Biochemist: What are we starting from?

Structural biologist: A nanobody modelled against a DUF5753 domain-containing protein from Nocardiopsaceae. Every structure and change in binding we discuss is computed, with none measured.

Biochemist: Here are the sequences, each numbered sequentially rather than by an antibody scheme.

Target: MTQQIVETDHAIIPRPDATPASLRAAIARVRPSSLREFDQQLLEASTEAQAAQNVGPLRVFCASWAMYVEIQRFPLRAQRLAALEHMVDTGHPDTRSAVREIAELLREASEDLGQ

Starting nanobody: QVQLQESGGGLVQAGGSLRLSCAASGSLLDIFTMGWYRQAPGKQRELVAAIENGGNAYYANSVKGRFTISRDNAANTVYLQMNSLKPEDTAVYYCNVKQPGYNGRLQSYWGQGTQVTVSS

Predicted structure:
């Protein structure tokens, strides 16, 4: 295991707790450009949780952003996701393959988190 | 990318029942929730009910005990059974799906809306 471990993509932050405060701090470190979207969605999830007197909306919000952070905290995975997103946004000839690979990255993050 | 097809709205007398349906199709990834929101004239769109992929359901306080949400996972279809309807339930009802977008972040997708009108 020694050579592969040395060559493995290294996380730039530890895995945050899946709470709004910890996730926000992590996003500020790994992908600050996503903070506005995070804050808007947190406001929405909090409002809905209050209206339902149920944490379900916050659970879904935190699970989603924990998956994103799990990808973003590894530079090679984050770089790959950015490239795949760009291919989809620009209508690249390999868009179908890019969508499939994005789905694989998301699935792997979900498995790593135990979600 | 994601298409939502709603059905089941209409006019009903107070105390009556309606069942809404919504089928999701298109570029579906790992759907996190399906749900229903409503908007009455002059009011903000509000949560009515939602159901998570694992079956956990939650409801706005104003509809608890009267409305039931359910999901057919194989068909990616959500249903809202609305019983004991009241005039204050009158609104346009919107189907909603939440899933990761192609950028890996949570996205909401919305139906066109279906009118529910409850008369006295």
């Amino acid at each position: 295991m020694t050579q592969q471990i040395v060559e493995t993509d290294h996380a730039i932050i530890p895995r945050p707790d899946a709470t709004p405060a910890s996730l926000r701090a992590a996003i500020a470190r790994v992908r600050p450009s996503s903070l506005r979207e995070f804050d808007q969605q947190l406001l929405e999830a909090s409002t809905e949780a209050q209206a339902a007197q149920n944490v379900g909306p916050l659970r879904v919000f935190c699970a989603s952003w924990a998956m994103y952070v799990e990808i973003q905290r590894f530079p090679l995975r984050a770089q790959r996701l950015a490239a795949l997103e760009h291919m989809v946004d620009t209508g690249h000839p390999d868009t179908r393959s890019a969508v499939r690979e994005i789905a694989e990255l998301l699935r792997e993050a979900s498995e790593d988190l135990g979600q | 990318q994601v298409q939502l097809q709603e059905s089941g709205g209409g006019l009903v007398q107070a105390g009556g029942s309606l069942r809404l349906s919504c089928a999701a199709s298109g570029s579906l990834l790992d759907i996190f929730t399906m749900g229903w929101y409503r908007q009455a004239p002059g009011k903000q769109r509000e949560l009515v009910a939602a159901i998570e992929n694992g079956g956990n359901a939650y409801y706005a306080n104003s509809v608890k005990g009267r409305f039931t949400i359910s999901r057919d996972n194989a068909a990616n279809t959500v249903y809202l059974q609305m019983n004991s309807l009241k005039p204050e339930d009158t609104a346009v009802y919107y189907c909603n799906v939440k899933q990761p977008g192609y950028n890996g972040r949570l996205q909401s997708y919305w139906g066109q809306g279906t009118q529910v009108t409850v008369s006295s």

How does the nanobody sit?

Structural biologist: Across a largely helical surface. In CDR1, Leu29 touches target Ala103, while Phe32 rests on target Val60, Ser64 and Met67. In CDR2, Glu52 forms a salt bridge with target Arg59, and Tyr58 lies on target Asn54, Gly56 and Pro57. In CDR3, Tyr102 meets target Val88 and Val99, Arg105 pairs with target Glu37, and the backbone of Leu106 hydrogen-bonds to target Gln41. Framework Tyr37 hydrogen-bonds to target Glu48.

Biochemist: Call the best design at any point the parent sequence. How would a candidate with Gly104 to Arg fare against it?

Structural biologist: Likely worse. This CDR3 glycine only grazes target Tyr68 and Leu106. Arginine makes no firm contact in return, merely brushing target Glu37 and Gln41, and neighbouring Arg105 loses its hydrogen bond to target Ser34. The bulk may unsettle the loop.

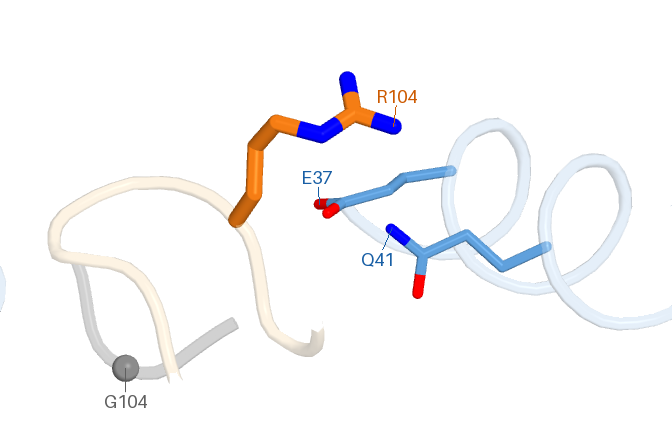
Gly104 to Arg near target Glu37 and Gln41, with the old side chain gray, the new one orange and target residues blue. Dashes in these pictures mark polar contacts in a single prediction; the description keeps to bonds found in a majority of the models.

Biochemist: Does the binder's Leu106 to Ile strengthen or weaken the complex?

Structural biologist: It is predicted to weaken it greatly. Both residues touch target Ser64, but the backbone hydrogen bond to target Gln41 disappears. Isoleucine branches right beside the backbone, which could push that bond out of alignment.

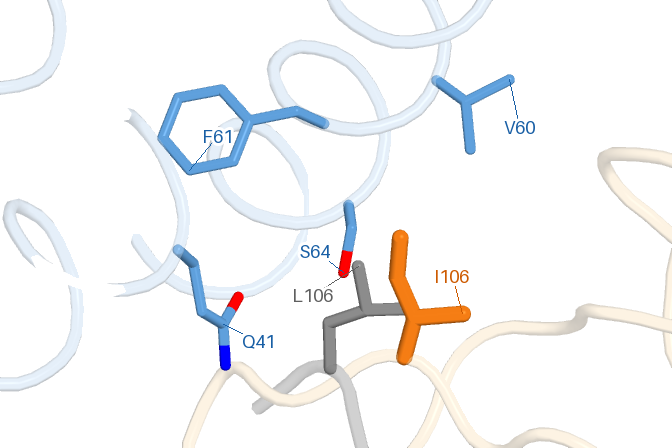
Leu106 to Ile beside target Gln41, Val60, Phe61 and Ser64.

Biochemist: Gain, loss or no change from Glu52 to Asp, Tyr58 to Asn and Leu106 to Ile together?

Structural biologist: A large predicted loss. The candidate has no reliable placement on the target, so its contacts cannot be read. Shortening the CDR2 side chains might cost the salt bridge and ring packing, but Ile106 already fares badly alone.

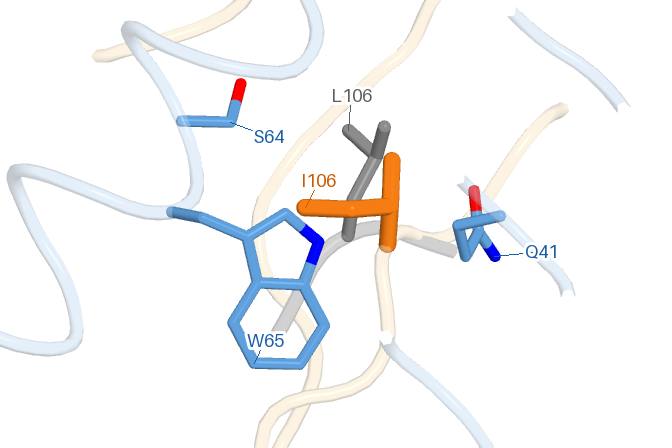
Leu106 to Ile with target Gln41, Ser64 and Trp65.

Biochemist: How does Pro100 to Ala compare with the parent sequence?

Structural biologist: It probably outperforms it, and this candidate becomes the parent sequence. Either CDR3 residue sits against target Leu106, so the contacts do not explain the gain. Removing proline's backbone constraint may let the loop settle more comfortably.

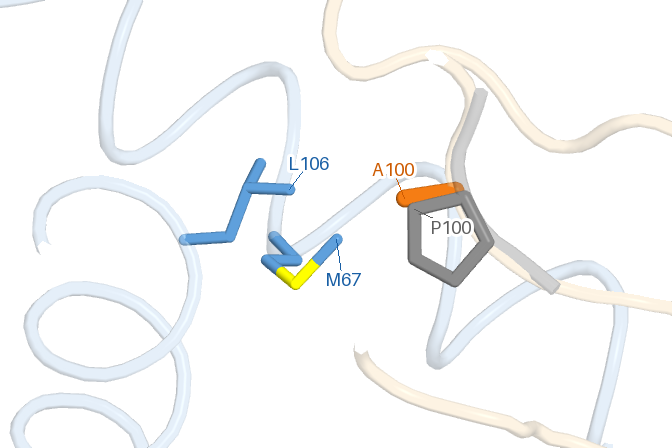
Pro100 to Ala near target Met67 and Leu106.

Biochemist: Suppose the binder carried Phe32 to Trp, Thr33 to Glu and Arg105 to Asn?

Structural biologist: It would likely do far worse. Trp32 loses the phenylalanine's contact with target Val60, and Glu33 puts a charge against that greasy side chain. Asn105 hydrogen-bonds to target Glu37 but gives up the salt bridge, the bond to Ser34 and the packing on Trp65 and Tyr68. Hydrophobic contacts with target Val99 and Leu106 also go. Any of these replacements could contribute.

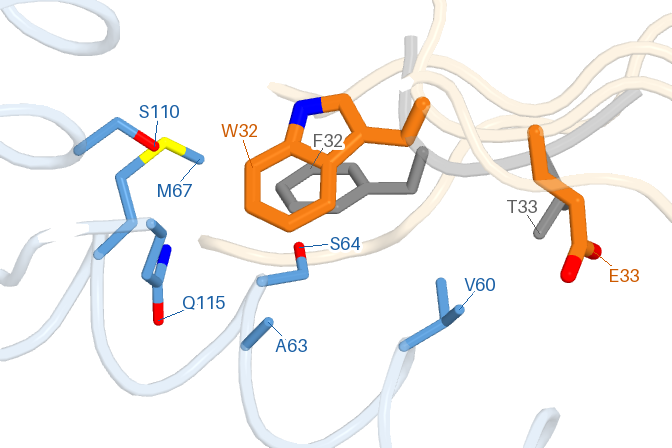
Phe32 to Trp and Thr33 to Glu with target Val60, Ala63, Ser64, Met67, Ser110 and Gln115.

Biochemist: Do Asn56 to Asp, Tyr58 to Met and Arg105 to Met strengthen or weaken binding?

Structural biologist: Neither, by prediction, so the parent sequence stays. Position 56 in CDR2 goes from skimming target Arg59 to no steady contact. Met58 keeps only target Gly56, although the backbone of binder Tyr59 gains a hydrogen bond to target Asn54. Met105 loses arginine's polar bonds yet still lies against target Trp65 and Tyr68. That suggests the salt bridge is dispensable, though gains and losses may be cancelling.

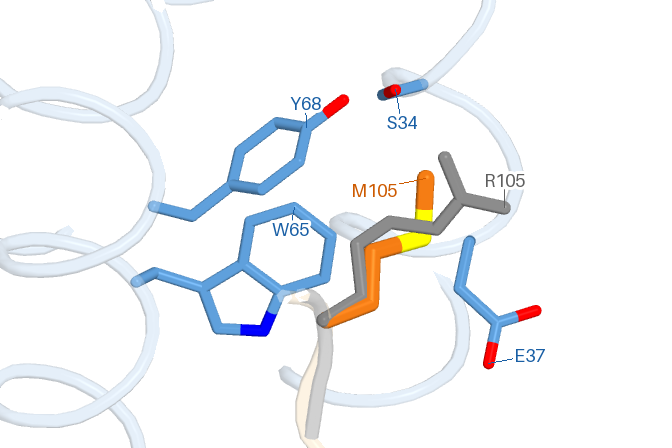
Arg105 to Met among target Ser34, Glu37, Trp65 and Tyr68.

Biochemist: Is Tyr102 to Gln a gain, a loss or no change?

Structural biologist: A predicted loss. The tyrosine spans target Val88, Val99 and Ile102, whereas glutamine reaches only Ile102. A polar amide seems a poor substitute for a broad ring on this hydrophobic patch.

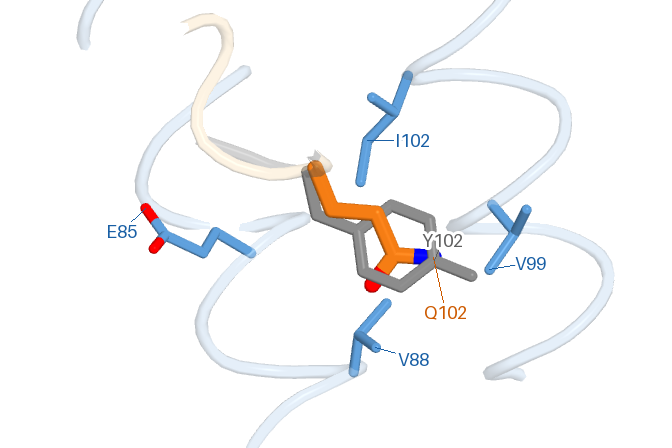
Tyr102 to Gln near target Glu85, Val88, Val99 and Ile102.

Biochemist: Evaluate Tyr59 to Ser, Arg105 to Phe and Leu106 to Tyr.

Structural biologist: Together they probably underperform the parent sequence. Position 59 in CDR2 hardly touches the target either way. Phe105 keeps the packing on target Trp65 and Tyr68 without arginine's polar bonds. Tyr106 preserves the backbone bond to target Gln41 and adds contact with Phe61 and Trp65. However, CDR1 loses touch with target Ala63 and Leu106, so perhaps the new rings shift the binder.

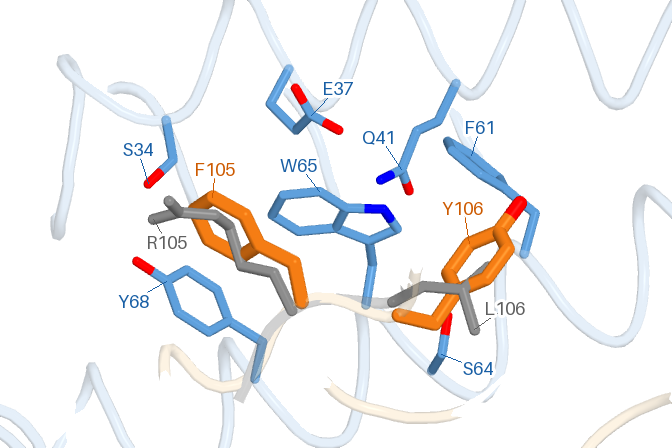
Arg105 to Phe and Leu106 to Tyr with target Ser34, Glu37, Gln41, Phe61, Ser64, Trp65 and Tyr68.

Biochemist: How would the binder fare with Asp30 to Arg, Gly54 to Asn and Arg105 to Ile?

Structural biologist: Likely better, and all three carry forward into the new parent sequence. Asp30 in CDR1 only skims the target, while the longer arginine lies along target Met67 and Leu106 and hydrogen-bonds to Ser110 and Gln115. Ile105 gives up the polar bonds but keeps a hydrophobic surface against target Trp65 and Tyr68. Position 54 in CDR2 makes no steady contact before or after. The binder's Tyr58 also reaches target Val60, and its Tyr59 backbone bonds to target Asn54. The credit belongs to the set.

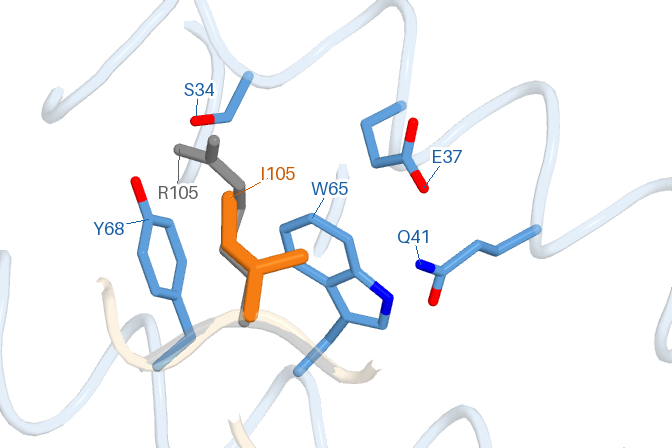
Arg105 to Ile among target Ser34, Glu37, Gln41, Trp65 and Tyr68.

Biochemist: Does Thr33 to Ser strengthen or weaken the complex?

Structural biologist: It is expected to do neither, and is not kept. Serine still touches target Val60, so threonine's methyl group seems to matter little. Binder Arg30 loses its bond to target Gln115 without evident cost.

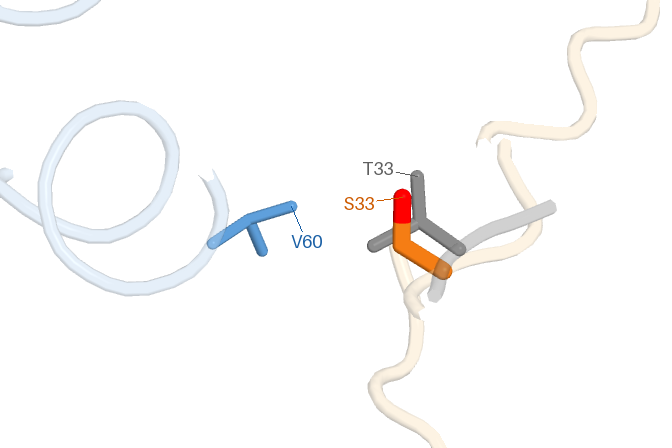
Thr33 to Ser against target Val60.

Biochemist: Gain, loss or no change with Leu29 to Ile, Phe32 to Arg and Tyr102 to Ala?

Structural biologist: A computed loss. Ile29 extends from target Ala103 to Val99 and Ile102, but Ala102 withdraws from those two, touching Glu85 and Val88. Arg32 hydrogen-bonds to target Gln115 and the backbone of Ala63 while leaving Ser64 and Met67. The new contacts may not repay the removal of both aromatic rings.

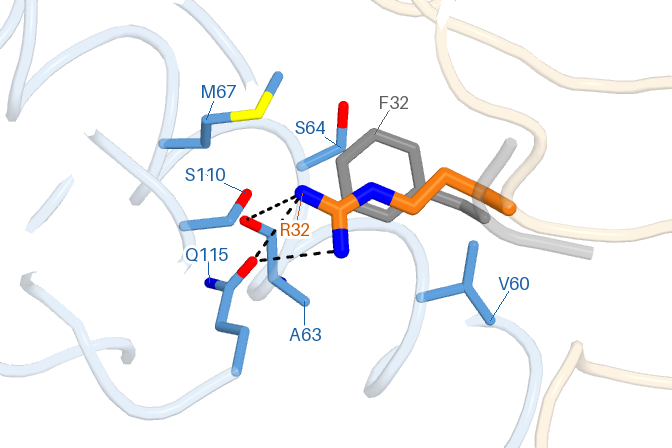
Phe32 to Arg with target Val60, Ala63, Ser64, Met67, Ser110 and Gln115.

Biochemist: How do Tyr58 to Ser, Tyr102 to Phe and Gly104 to Ser compare with the parent sequence?

Structural biologist: They probably fall far short. Phe102 keeps the tyrosine's hydrophobic partners, making it the least likely cause. Ser58 trades broad packing for hydrogen bonds to target Asn54 and Arg59, and Ser104 adds bonds to target Glu37 and Gln41. Such bonds must compete with water, and may not offset the lost ring or glycine's backbone freedom.

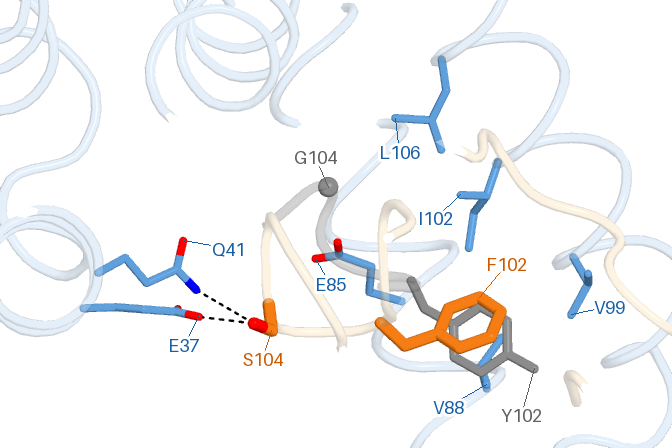
Tyr102 to Phe and Gly104 to Ser with target Glu37, Gln41, Glu85, Val88, Val99, Ile102 and Leu106.

Biochemist: What if the binder carried Arg30 to Lys, Asn53 to Asp and Tyr102 to Val?

Structural biologist: It would likely be on par, and the parent sequence stays. Lys30 retains only target Leu106, Val102 retains only target Ile102, and position 53 in CDR2 has no steady contact either way. The contacts do not explain why so little changes. Valine, unlike glutamine, at least keeps position 102 hydrophobic.

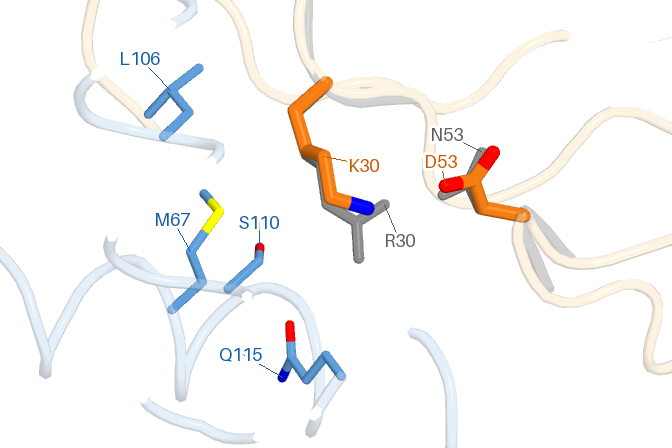
Arg30 to Lys and Asn53 to Asp, shown with target Met67, Leu106, Ser110 and Gln115.

Biochemist: Do Arg30 to Val, Gly104 to Met and Ile105 to Leu strengthen or weaken the complex?

Structural biologist: The prediction is a large weakening. Val30 loses arginine's hydrogen bonds and keeps only target Leu106, but so does lysine in a candidate that holds level. Leu105 retains target Trp65 and Tyr68. Met104 adds packing on target Tyr68, Ile71, Leu81 and Leu106, yet I suspect it most, since arginine and serine there also accompany losses. The loop may need glycine's flexibility.

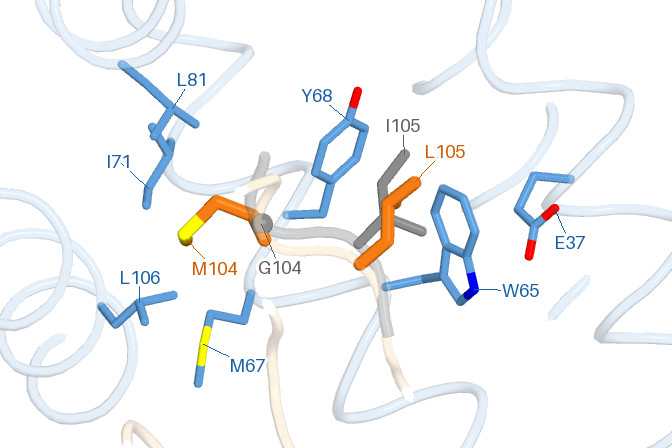
Ile105 to Leu and Gly104 to Met with target Glu37, Trp65, Met67, Tyr68, Ile71, Leu81 and Leu106.

Biochemist: Gain, loss or no change from Leu29 to Lys, Phe32 to Leu and Tyr58 to His?

Structural biologist: A large expected loss. Lys29 leaves target Ala103 and only brushes Val99, Leu32 drops target Ala63, and His58 drops target Val60. The binder's Tyr59 also loses its backbone bond to target Asn54. Thinner hydrophobic packing in both CDR1 and CDR2 is a plausible cause.

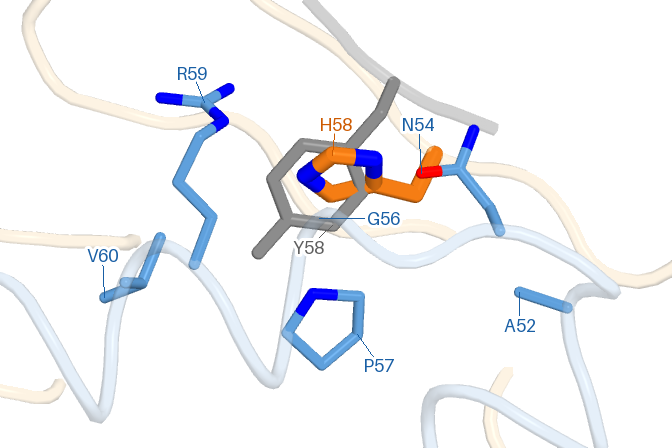
Tyr58 to His near target Ala52, Asn54, Gly56, Pro57, Arg59 and Val60.

Biochemist: And how does Tyr58 to Phe compare?

Structural biologist: It probably matches the parent sequence, which stays. Phenylalanine covers the same target Asn54, Gly56, Pro57 and Val60, suggesting that the hydroxyl adds little to the ring.

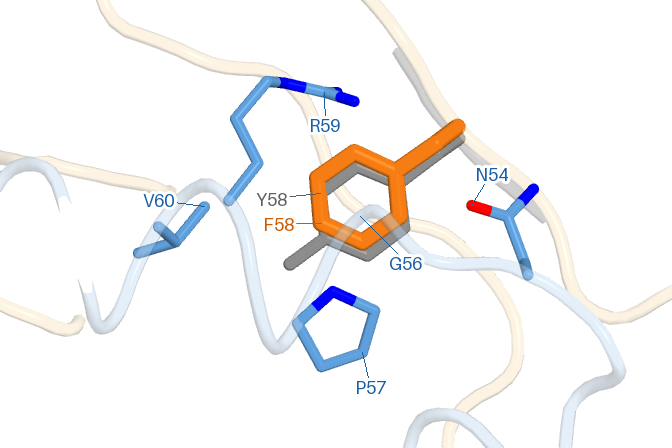
Tyr58 to Phe against target Asn54, Gly56, Pro57, Arg59 and Val60.

Biochemist: Which design comes out best overall?

Structural biologist: The one carrying Asp30 to Arg, Gly54 to Asn, Pro100 to Ala and Arg105 to Ile. It is predicted to bind far better than the start, with a confidently modelled interface.

Final nanobody: QVQLQESGGGLVQAGGSLRLSCAASGSLLRIFTMGWYRQAPGKQRELVAAIENNGNAYYANSVKGRFTISRDNAANTVYLQMNSLKPEDTAVYYCNVKQAGYNGILQSYWGQGTQVTVSS

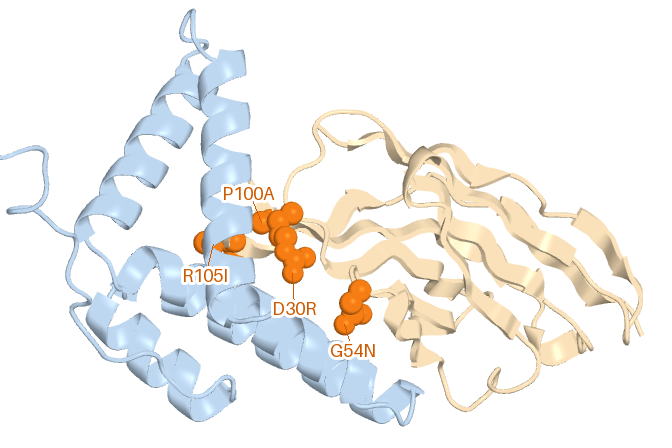
The whole final complex, with the target pale blue, the binder pale orange and side chains that differ from the start as orange spheres.

Biochemist: So what does this target want from a binder?

Structural biologist: The predictions favor hydrophobic coverage around a few polar anchors. That means Tyr or Phe at binder position 58 over target Gly56, Pro57 and Val60, a hydrophobic residue at 102 facing target Val88, Val99 and Ile102, and one such as Ile at 105 against target Trp65 and Tyr68. They favor Ala over Pro at 100, and Leu at 106 with its backbone bond to target Gln41. Arg or Lys suits 30, and Thr or Ser suits 33. Leu29, Phe32 and the Glu52 salt bridge to target Arg59 are worth keeping, though they are only ever replaced in combinations.

The predictions argue against Ile at 106, Gln at 102 and replacing Gly104. They also caution against trading ring packing for hydrogen bonds, since several candidates with new polar contacts are expected to bind worse.